Student: The target is ketohydroxyglutarate aldolase from Tsukamurella: MTPVTVTLSCAHDALDSTVEAVRATGLRVDQVLRNLGVVTGEVDPTKIAALREVDGVGAVEPAQGFTTPSPDDTVQ

The starting binder is a nanobody, numbered sequentially along its chain: QVQLVESGGGLVQPGGSLRLSCAASGFSISTYTMAWFRQAPGKEREGVSWLMTKVDFTTYVDSVKDRFTISRHNANNTVYLQMNMLKPEDTAIYYCAAVSQDPKYVDEPDMEYWGQGTQVTVSS

Modelled complex:
Amino acid sequence: MTPVTVTLSCAHDALDSTVEAVRATGLRVDQVLRNLGVVTGEVDPTKIAALREVDGVGAVEPAQGFTTPSPDDTVQ
Amino acid sequence: QVQLVESGGGLVQPGGSLRLSCAASGFSISTYTMAWFRQAPGKEREGVSWLMTKVDFTTYVDSVKDRFTISRHNANNTVYLQMNMLKPEDTAIYYCAAVSQDPKYVDEPDMEYWGQGTQVTVSS
Repeated sequence: MTPVTVTLSCAHDALDSTVEAVRATGLRVDQVLRNLGVVTGEVDPTKIAALREVDGVGAVEPAQGFTTPSPDDTVQ
Repeated sequence: QVQLVESGGGLVQPGGSLRLSCAASGFSISTYTMAWFRQAPGKEREGVSWLMTKVDFTTYVDSVKDRFTISRHNANNTVYLQMNMLKPEDTAIYYCAAVSQDPKYVDEPDMEYWGQGTQVTVSS
């Protein structure tokens, strides 16, 4: 399994159902920040593409277990 | 037995910088999500920044993005908030907060431990 950060693009009232859909796709959910629509967890690398296709998912970014910000984080 | 103690607040002019510290005792910050919240006069307390779970993912509310940086120093058991390019609207009491990892929501109502707060005033 590899650590990932999932950024949600869904409306606030669809957040819980989107988290469940992401979990059903194979994400082992660690933490959820509802305010900003961020989900952290672990997933089989072969399922990252499937996570990106879930309705309400804006981005899936693999993390390498290192200090912040991630080298691939375009927001910083 | 758990304690979070904020320090480093003060009065600063617009455009200035401050570094807040949050010293933790009674638990290891390396196994907790650490966060900063703030409450401006007459407003609800709002989240500012999160440093999430055992791999350091940082995220920020849009209003402080690119100006504030959350970090931690595990040997000191201390979390920091570096605040640059401060604006009058950043004036608030700043709170350090913590919640354990796995599996957990990490929004304001979910925080297990809170500091007492430190005042930051940005005024000309």

Tutor: Every structure and outcome here is a computed prediction, untested by experiment.

Student: Does V55L improve the binder's affinity?

Tutor: No, predicted affinity is steady. Val55, in the binder's CDR2 loop, only grazes target Pro3. The longer leucine rests against Pro3 and Thr40, but that brings no clear benefit, so the starting design remains our template.

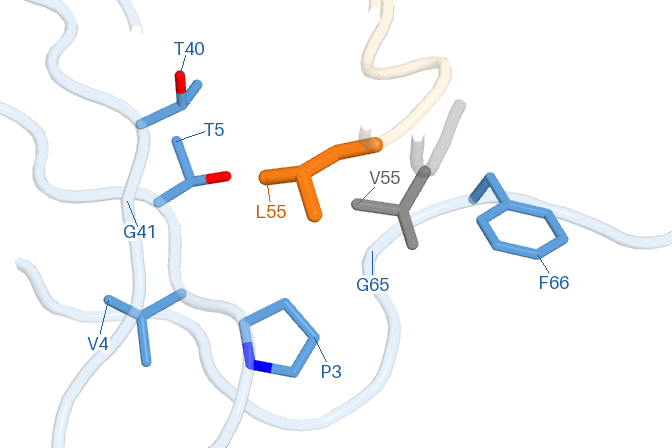
V55L is shown near target Pro3 and Thr40, with the old side chain gray, the new one orange and target residues blue. Here and below, any dashes link polar atoms that lie close in one sampled model; a bond that most other predictions lack is treated as absent in the text.

Student: Is the variant with W50L and Y105L predicted to bind more strongly?

Tutor: No, far more weakly. Binder Trp50 covers target Leu33 and Leu36, while Tyr105 in CDR3 lies against target Val32 and Arg34. With two leucines, no reliable bound arrangement emerges. Losing broad aromatic surfaces probably hurts, but neither replacement can be blamed individually.

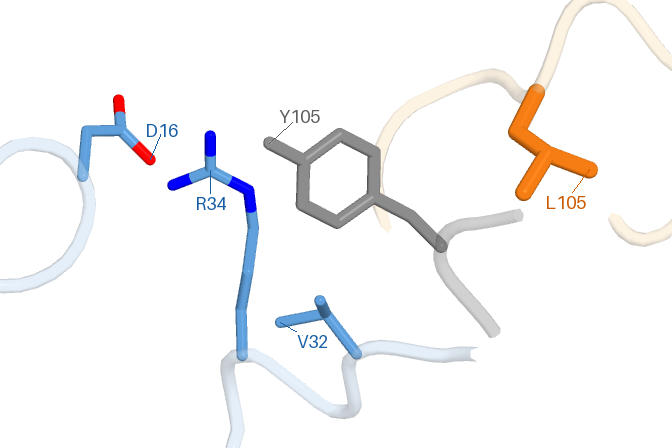
Y105L is overlaid on the earlier pose beside target Asp16, Val32 and Arg34.

Student: Relative to the template, would T33L with D56S raise or lower binding?

Tutor: Lower it sharply, by prediction. Thr33 in CDR1 hydrogen-bonds to target Gln31, whereas binder Asp56 merely brushes target Phe66 and Thr67. The variant cannot be placed with confidence. Leucine's lack of a hydroxyl is a plausible cause, though the two effects are not separated.

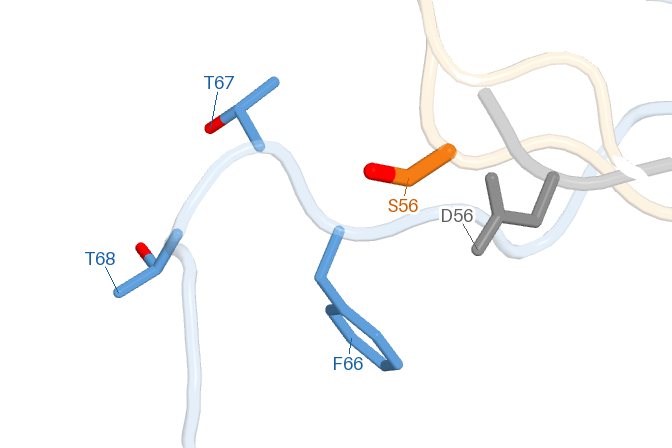
D56S is shown with target Phe66, Thr67 and Thr68.

Student: Is binding enhanced by F57H?

Tutor: No, predicted binding is greatly diminished. Phe57 in CDR2 leans on target Thr5, and histidine leaves the complex poorly defined. Its smaller, more polar ring may cover that surface inadequately.

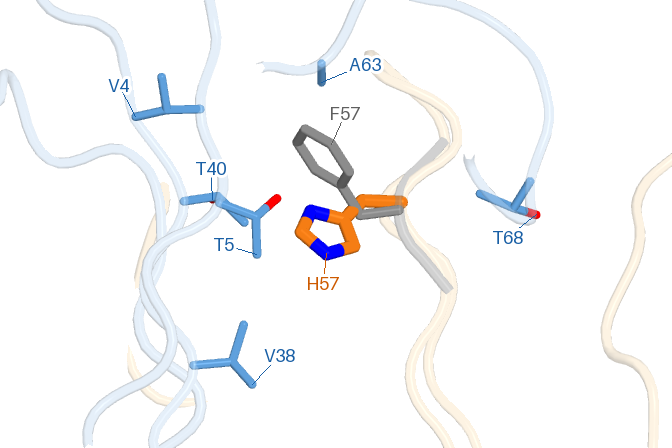
F57H is overlaid on the earlier pose near target Thr5, Val38 and Thr40.

Student: What is the binding consequence of V106M?

Tutor: Much reduced binding is predicted. Val106 in CDR3 nestles against target Gln31 and Leu33, and its backbone hydrogen-bonds to that of target Val32. Methionine yields no dependable pose. Compact, branched valine favors an extended backbone, so a long, flexible replacement may disturb this pairing with the target's strand.

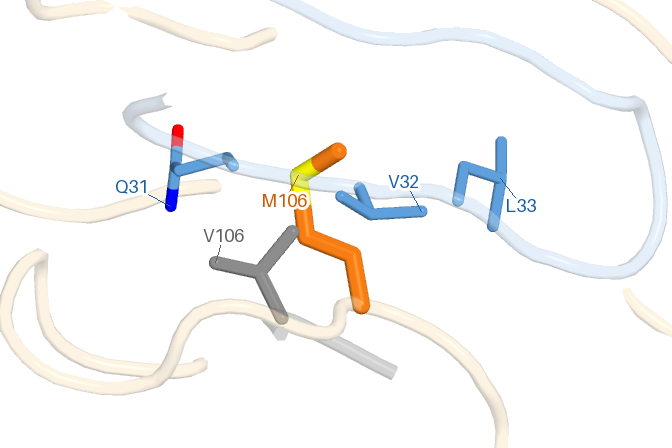
V106M is shown beside target Gln31, Val32 and Leu33.

Student: Would T58I bind more weakly than the template, or more strongly?

Tutor: Probably neither; the predictions are roughly equal. Neither threonine nor isoleucine keeps a consistent target contact from this CDR2 position, which may explain the tolerance. The template keeps Thr58.

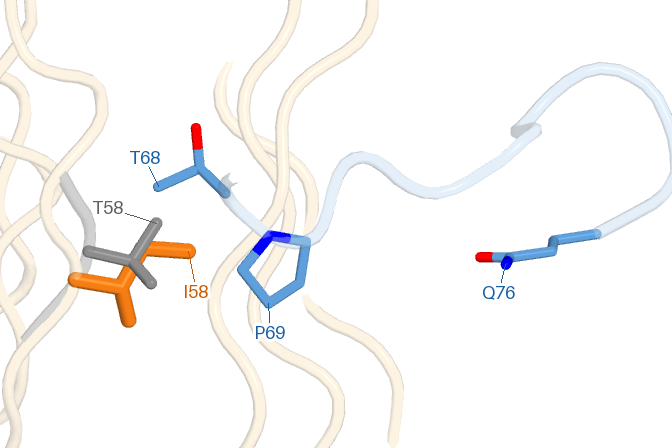
T58I is shown with target Thr68, Pro69 and Gln76.

Student: Does V55N together with S100T improve affinity?

Tutor: No, predicted affinity drops steeply. Binder Val55 skims target Pro3, and Ser100 in CDR3 has a backbone hydrogen bond with target Gln31. The variant's placement is uncertain. Asparagine may be too polar, or threonine's extra methyl may crowd the loop; this trial cannot tell which.

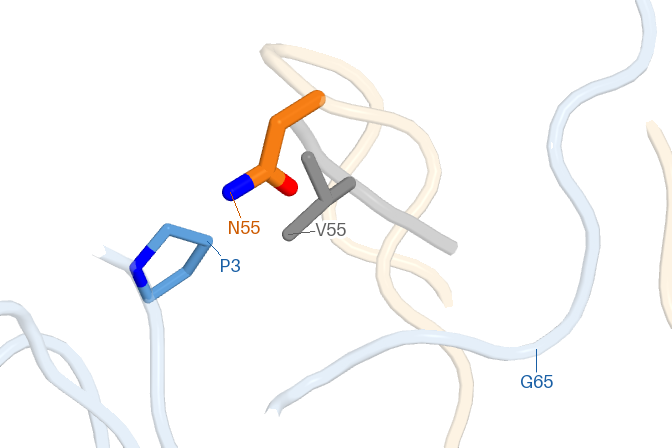
V55N is shown near target Pro3 and Gly65.

Student: Is Q101N predicted to bind more strongly?

Tutor: No, it appears comparable. Gln101 in CDR3 lightly touches target Gln31, and the shorter asparagine grazes both Asp30 and Gln31. Binder Lys54 also settles against Asp30, but these changes seem too modest to matter, and the template stays.

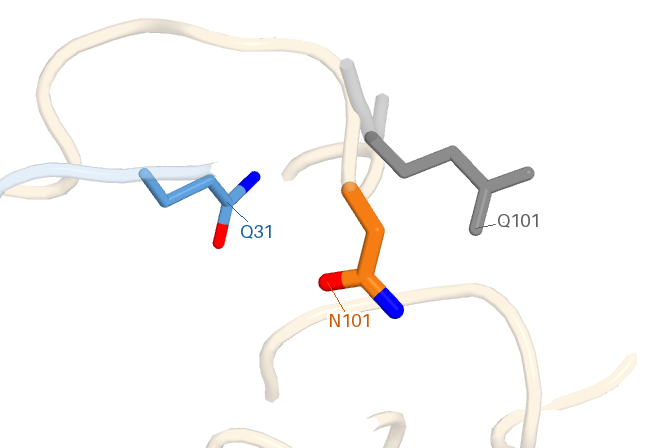
Q101N is shown beside target Gln31.

Student: Would T33D be expected to raise or lower binding?

Tutor: Lower it greatly, most likely. Binder Thr33 hydrogen-bonds to target Gln31, and aspartate gives no trustworthy complex. It adds a negative charge and cannot donate a hydrogen bond as threonine does. Together with the earlier leucine variant, this suggests that the small, neutral hydroxyl matters.

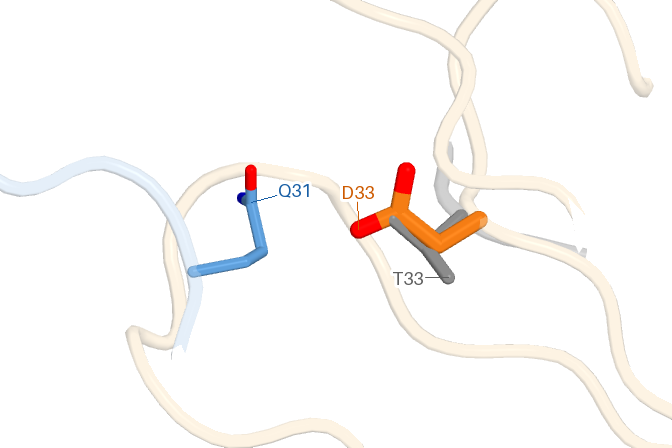
T33D is shown beside target Gln31.

Student: Does F57I enhance binding?

Tutor: No, modelled binding is severely diminished. Binder Phe57 rests on target Thr5, while the isoleucine variant finds no convincing pose. Isoleucine is hydrophobic and histidine aromatic, yet neither substitutes, so the site probably needs a large, nonpolar ring.

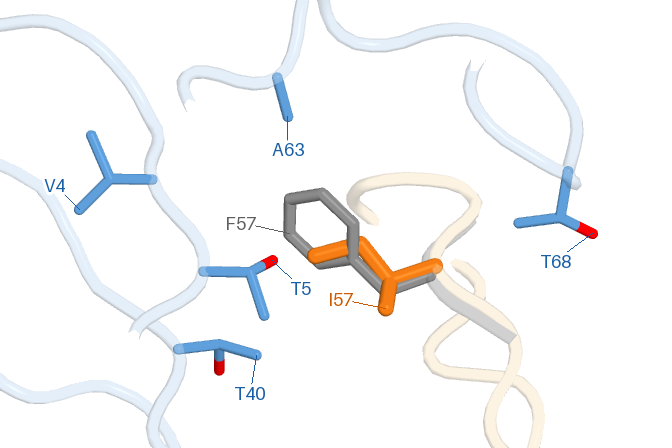
F57I is overlaid on the earlier pose near target Thr5, Thr40 and Ala63.

Student: How would you summarise the effect of Y105E?

Tutor: Reduced binding, by prediction. Binder Tyr105 contacts target Val32 and Arg34. Glutamate stays against Arg34 and adds a salt bridge to it, but loses Val32. The charge pair apparently cannot repay the loss of the ring's packing.

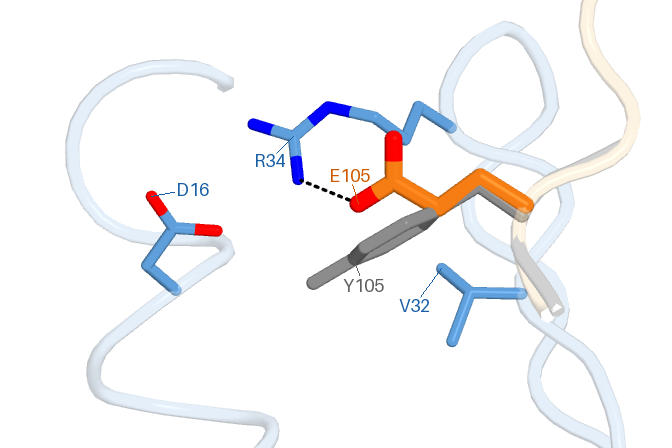
Y105E is shown with target Asp16, Val32 and Arg34.

Student: Would M52Y make binding weaker or stronger?

Tutor: Much weaker, the prediction says. Met52 in CDR2 fits against target Gln31 and Thr40, and with tyrosine the binder has no well-defined position. The rigid ring or its hydroxyl may be hard to accommodate there.

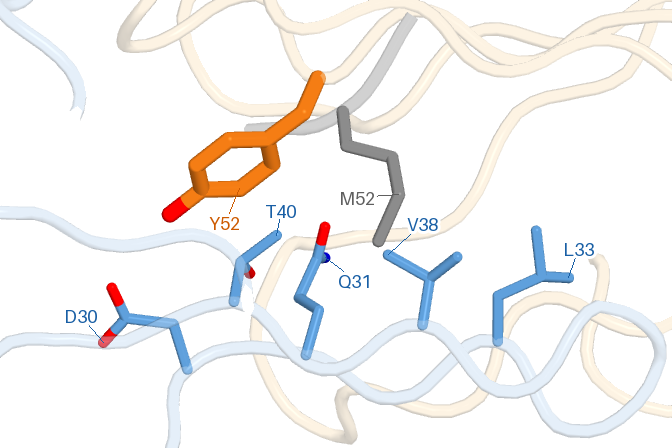
M52Y is overlaid on the earlier pose near target Gln31, Val38 and Thr40.

Student: Can you tell me whether K104N improves affinity?

Tutor: Predicted affinity drops. Lys104 in CDR3 pairs its backbone with those of target Asp30 and Val32, whereas asparagine keeps only the Val32 bond. Binder Lys54 gains contact with Asp30, and binder Tyr105 a hydrogen bond to target Asp16, without compensating. The replacement may shift how the loop sits.

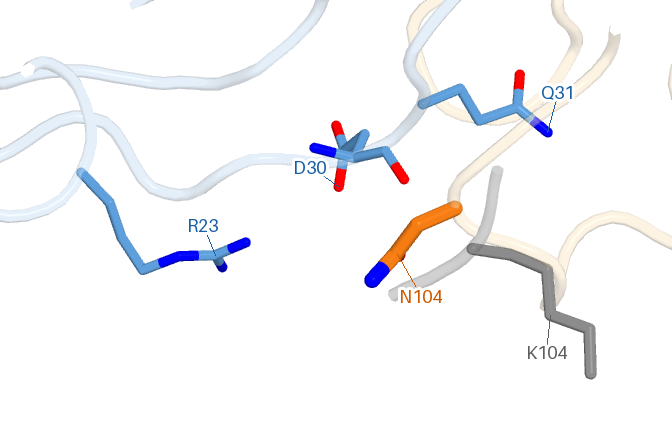
K104N is shown with target Arg23, Asp30 and Gln31.

Student: Is M52F with V55I predicted to bind more strongly?

Tutor: Yes, it appears to, and it becomes the template. Binder Phe52 keeps methionine's contacts with target Gln31 and Thr40 and adds Val38. Binder Ile55 trades valine's faint touch on target Pro3 for packing against Thr40 and Ala63. Fuller nonpolar coverage probably helps, though neither replacement earns the credit alone. Since a ring fits at 52 here, tyrosine's trouble may have been its hydroxyl.

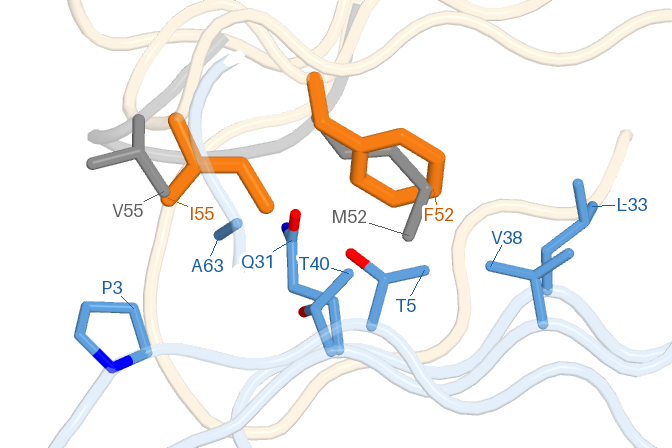
M52F and V55I are shown with target Gln31, Val38, Thr40 and Ala63.

Student: Relative to this template, would D102R raise or lower binding?

Tutor: Neither; predicted binding is about unchanged. Asp102 in CDR3 has no lasting target contact, and arginine only brushes target Asp30 and Gln31. Binder Lys54 gains a salt bridge with Asp30, to no evident advantage, so Asp102 stays.

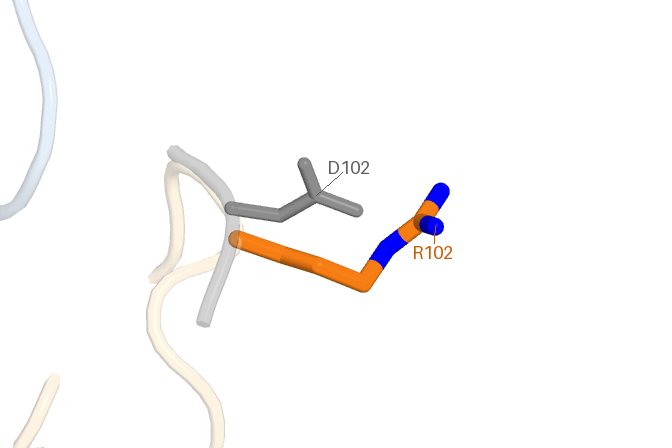
D102R is shown with no target residue close enough to draw.

Student: Is binding enhanced by Q101N on this template?

Tutor: Yes, predicted binding is enhanced, and the replacement is carried forward. Binder residue 101 still only grazes target Gln31, but binder Asp102 gains a backbone hydrogen bond to it. Target Asp30 gains packing from binder Pro103 and a salt bridge from binder Lys54. That bridge did not suffice with D102R, so a wider loop adjustment may be responsible. Q101N was neutral before M52F and V55I, so its value seems to depend on context.

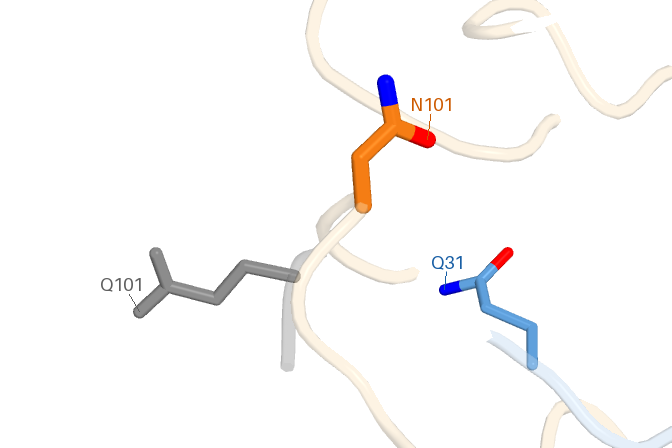
Q101N is shown near target Gln31, with the old binder laid onto the new pose.

Student: What does P103S do to binding?

Tutor: It enhances predicted binding and joins the template. Pro103 in CDR3 rests on target Asp30; serine instead makes a backbone hydrogen bond to target Gln31. Binder Asn101 gains one too, and binder Phe57 reaches target Val38. The backbone bonds from binder Asp102 to Gln31 and binder Lys104 to Asp30 disappear. Removing proline frees a backbone NH and loosens the loop, perhaps improving its fit. It also suggests that losing the Asp30 bond does not alone explain K104N.

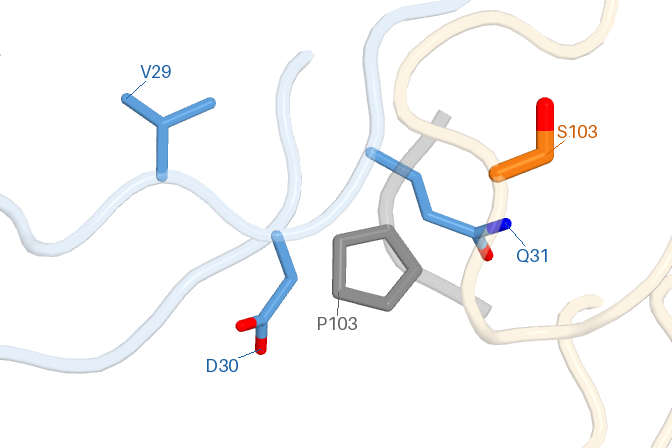
P103S is shown with target Val29, Asp30 and Gln31.

Student: Which design is best overall?

Tutor: The one carrying M52F, V55I, Q101N and P103S, which has a confidently modelled interface and is predicted to bind far better than the start: QVQLVESGGGLVQPGGSLRLSCAASGFSISTYTMAWFRQAPGKEREGVSWLFTKIDFTTYVDSVKDRFTISRHNANNTVYLQMNMLKPEDTAIYYCAAVSNDSKYVDEPDMEYWGQGTQVTVSS

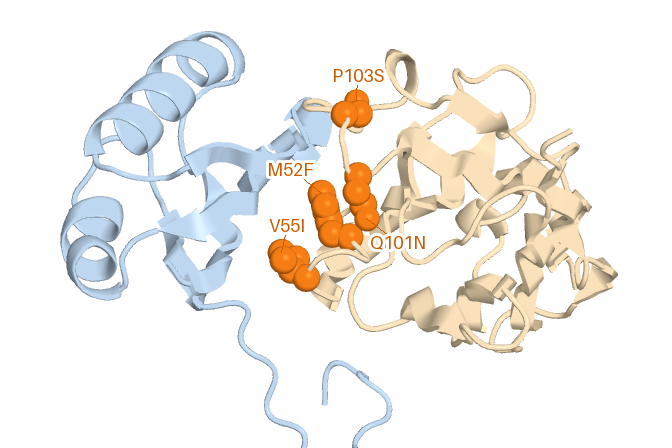
The final complex is shown with the target pale blue, the binder pale orange and the side chains changed from the start as orange spheres.

Student: What does this target want from a binder?

Tutor: The predictions favor a CDR3 that follows target residues Gln31 to Asn35. Binder Ser100, Asn101 and Ser103 make backbone hydrogen bonds to Gln31, with short polar side chains preferred at 101 and 103. Binder Lys104 and compact Val106 pair with the backbone of target Val32. Binder Tyr105 supplies a ring against Val32 and Arg34, while binder Asp107, never varied, bonds to the backbone of Arg34 and Asn35.

Elsewhere in the binder, they favor a small hydroxyl at Thr33 and a nonpolar CDR2 face of Trp50, Phe52, Ile55 and Phe57, with Lys54 beside target Asp30. They disfavor aspartate at 33, tyrosine at 52, smaller side chains at 57, asparagine at 104, glutamate at 105, methionine at 106, and losing the rings at 50 and 105 together.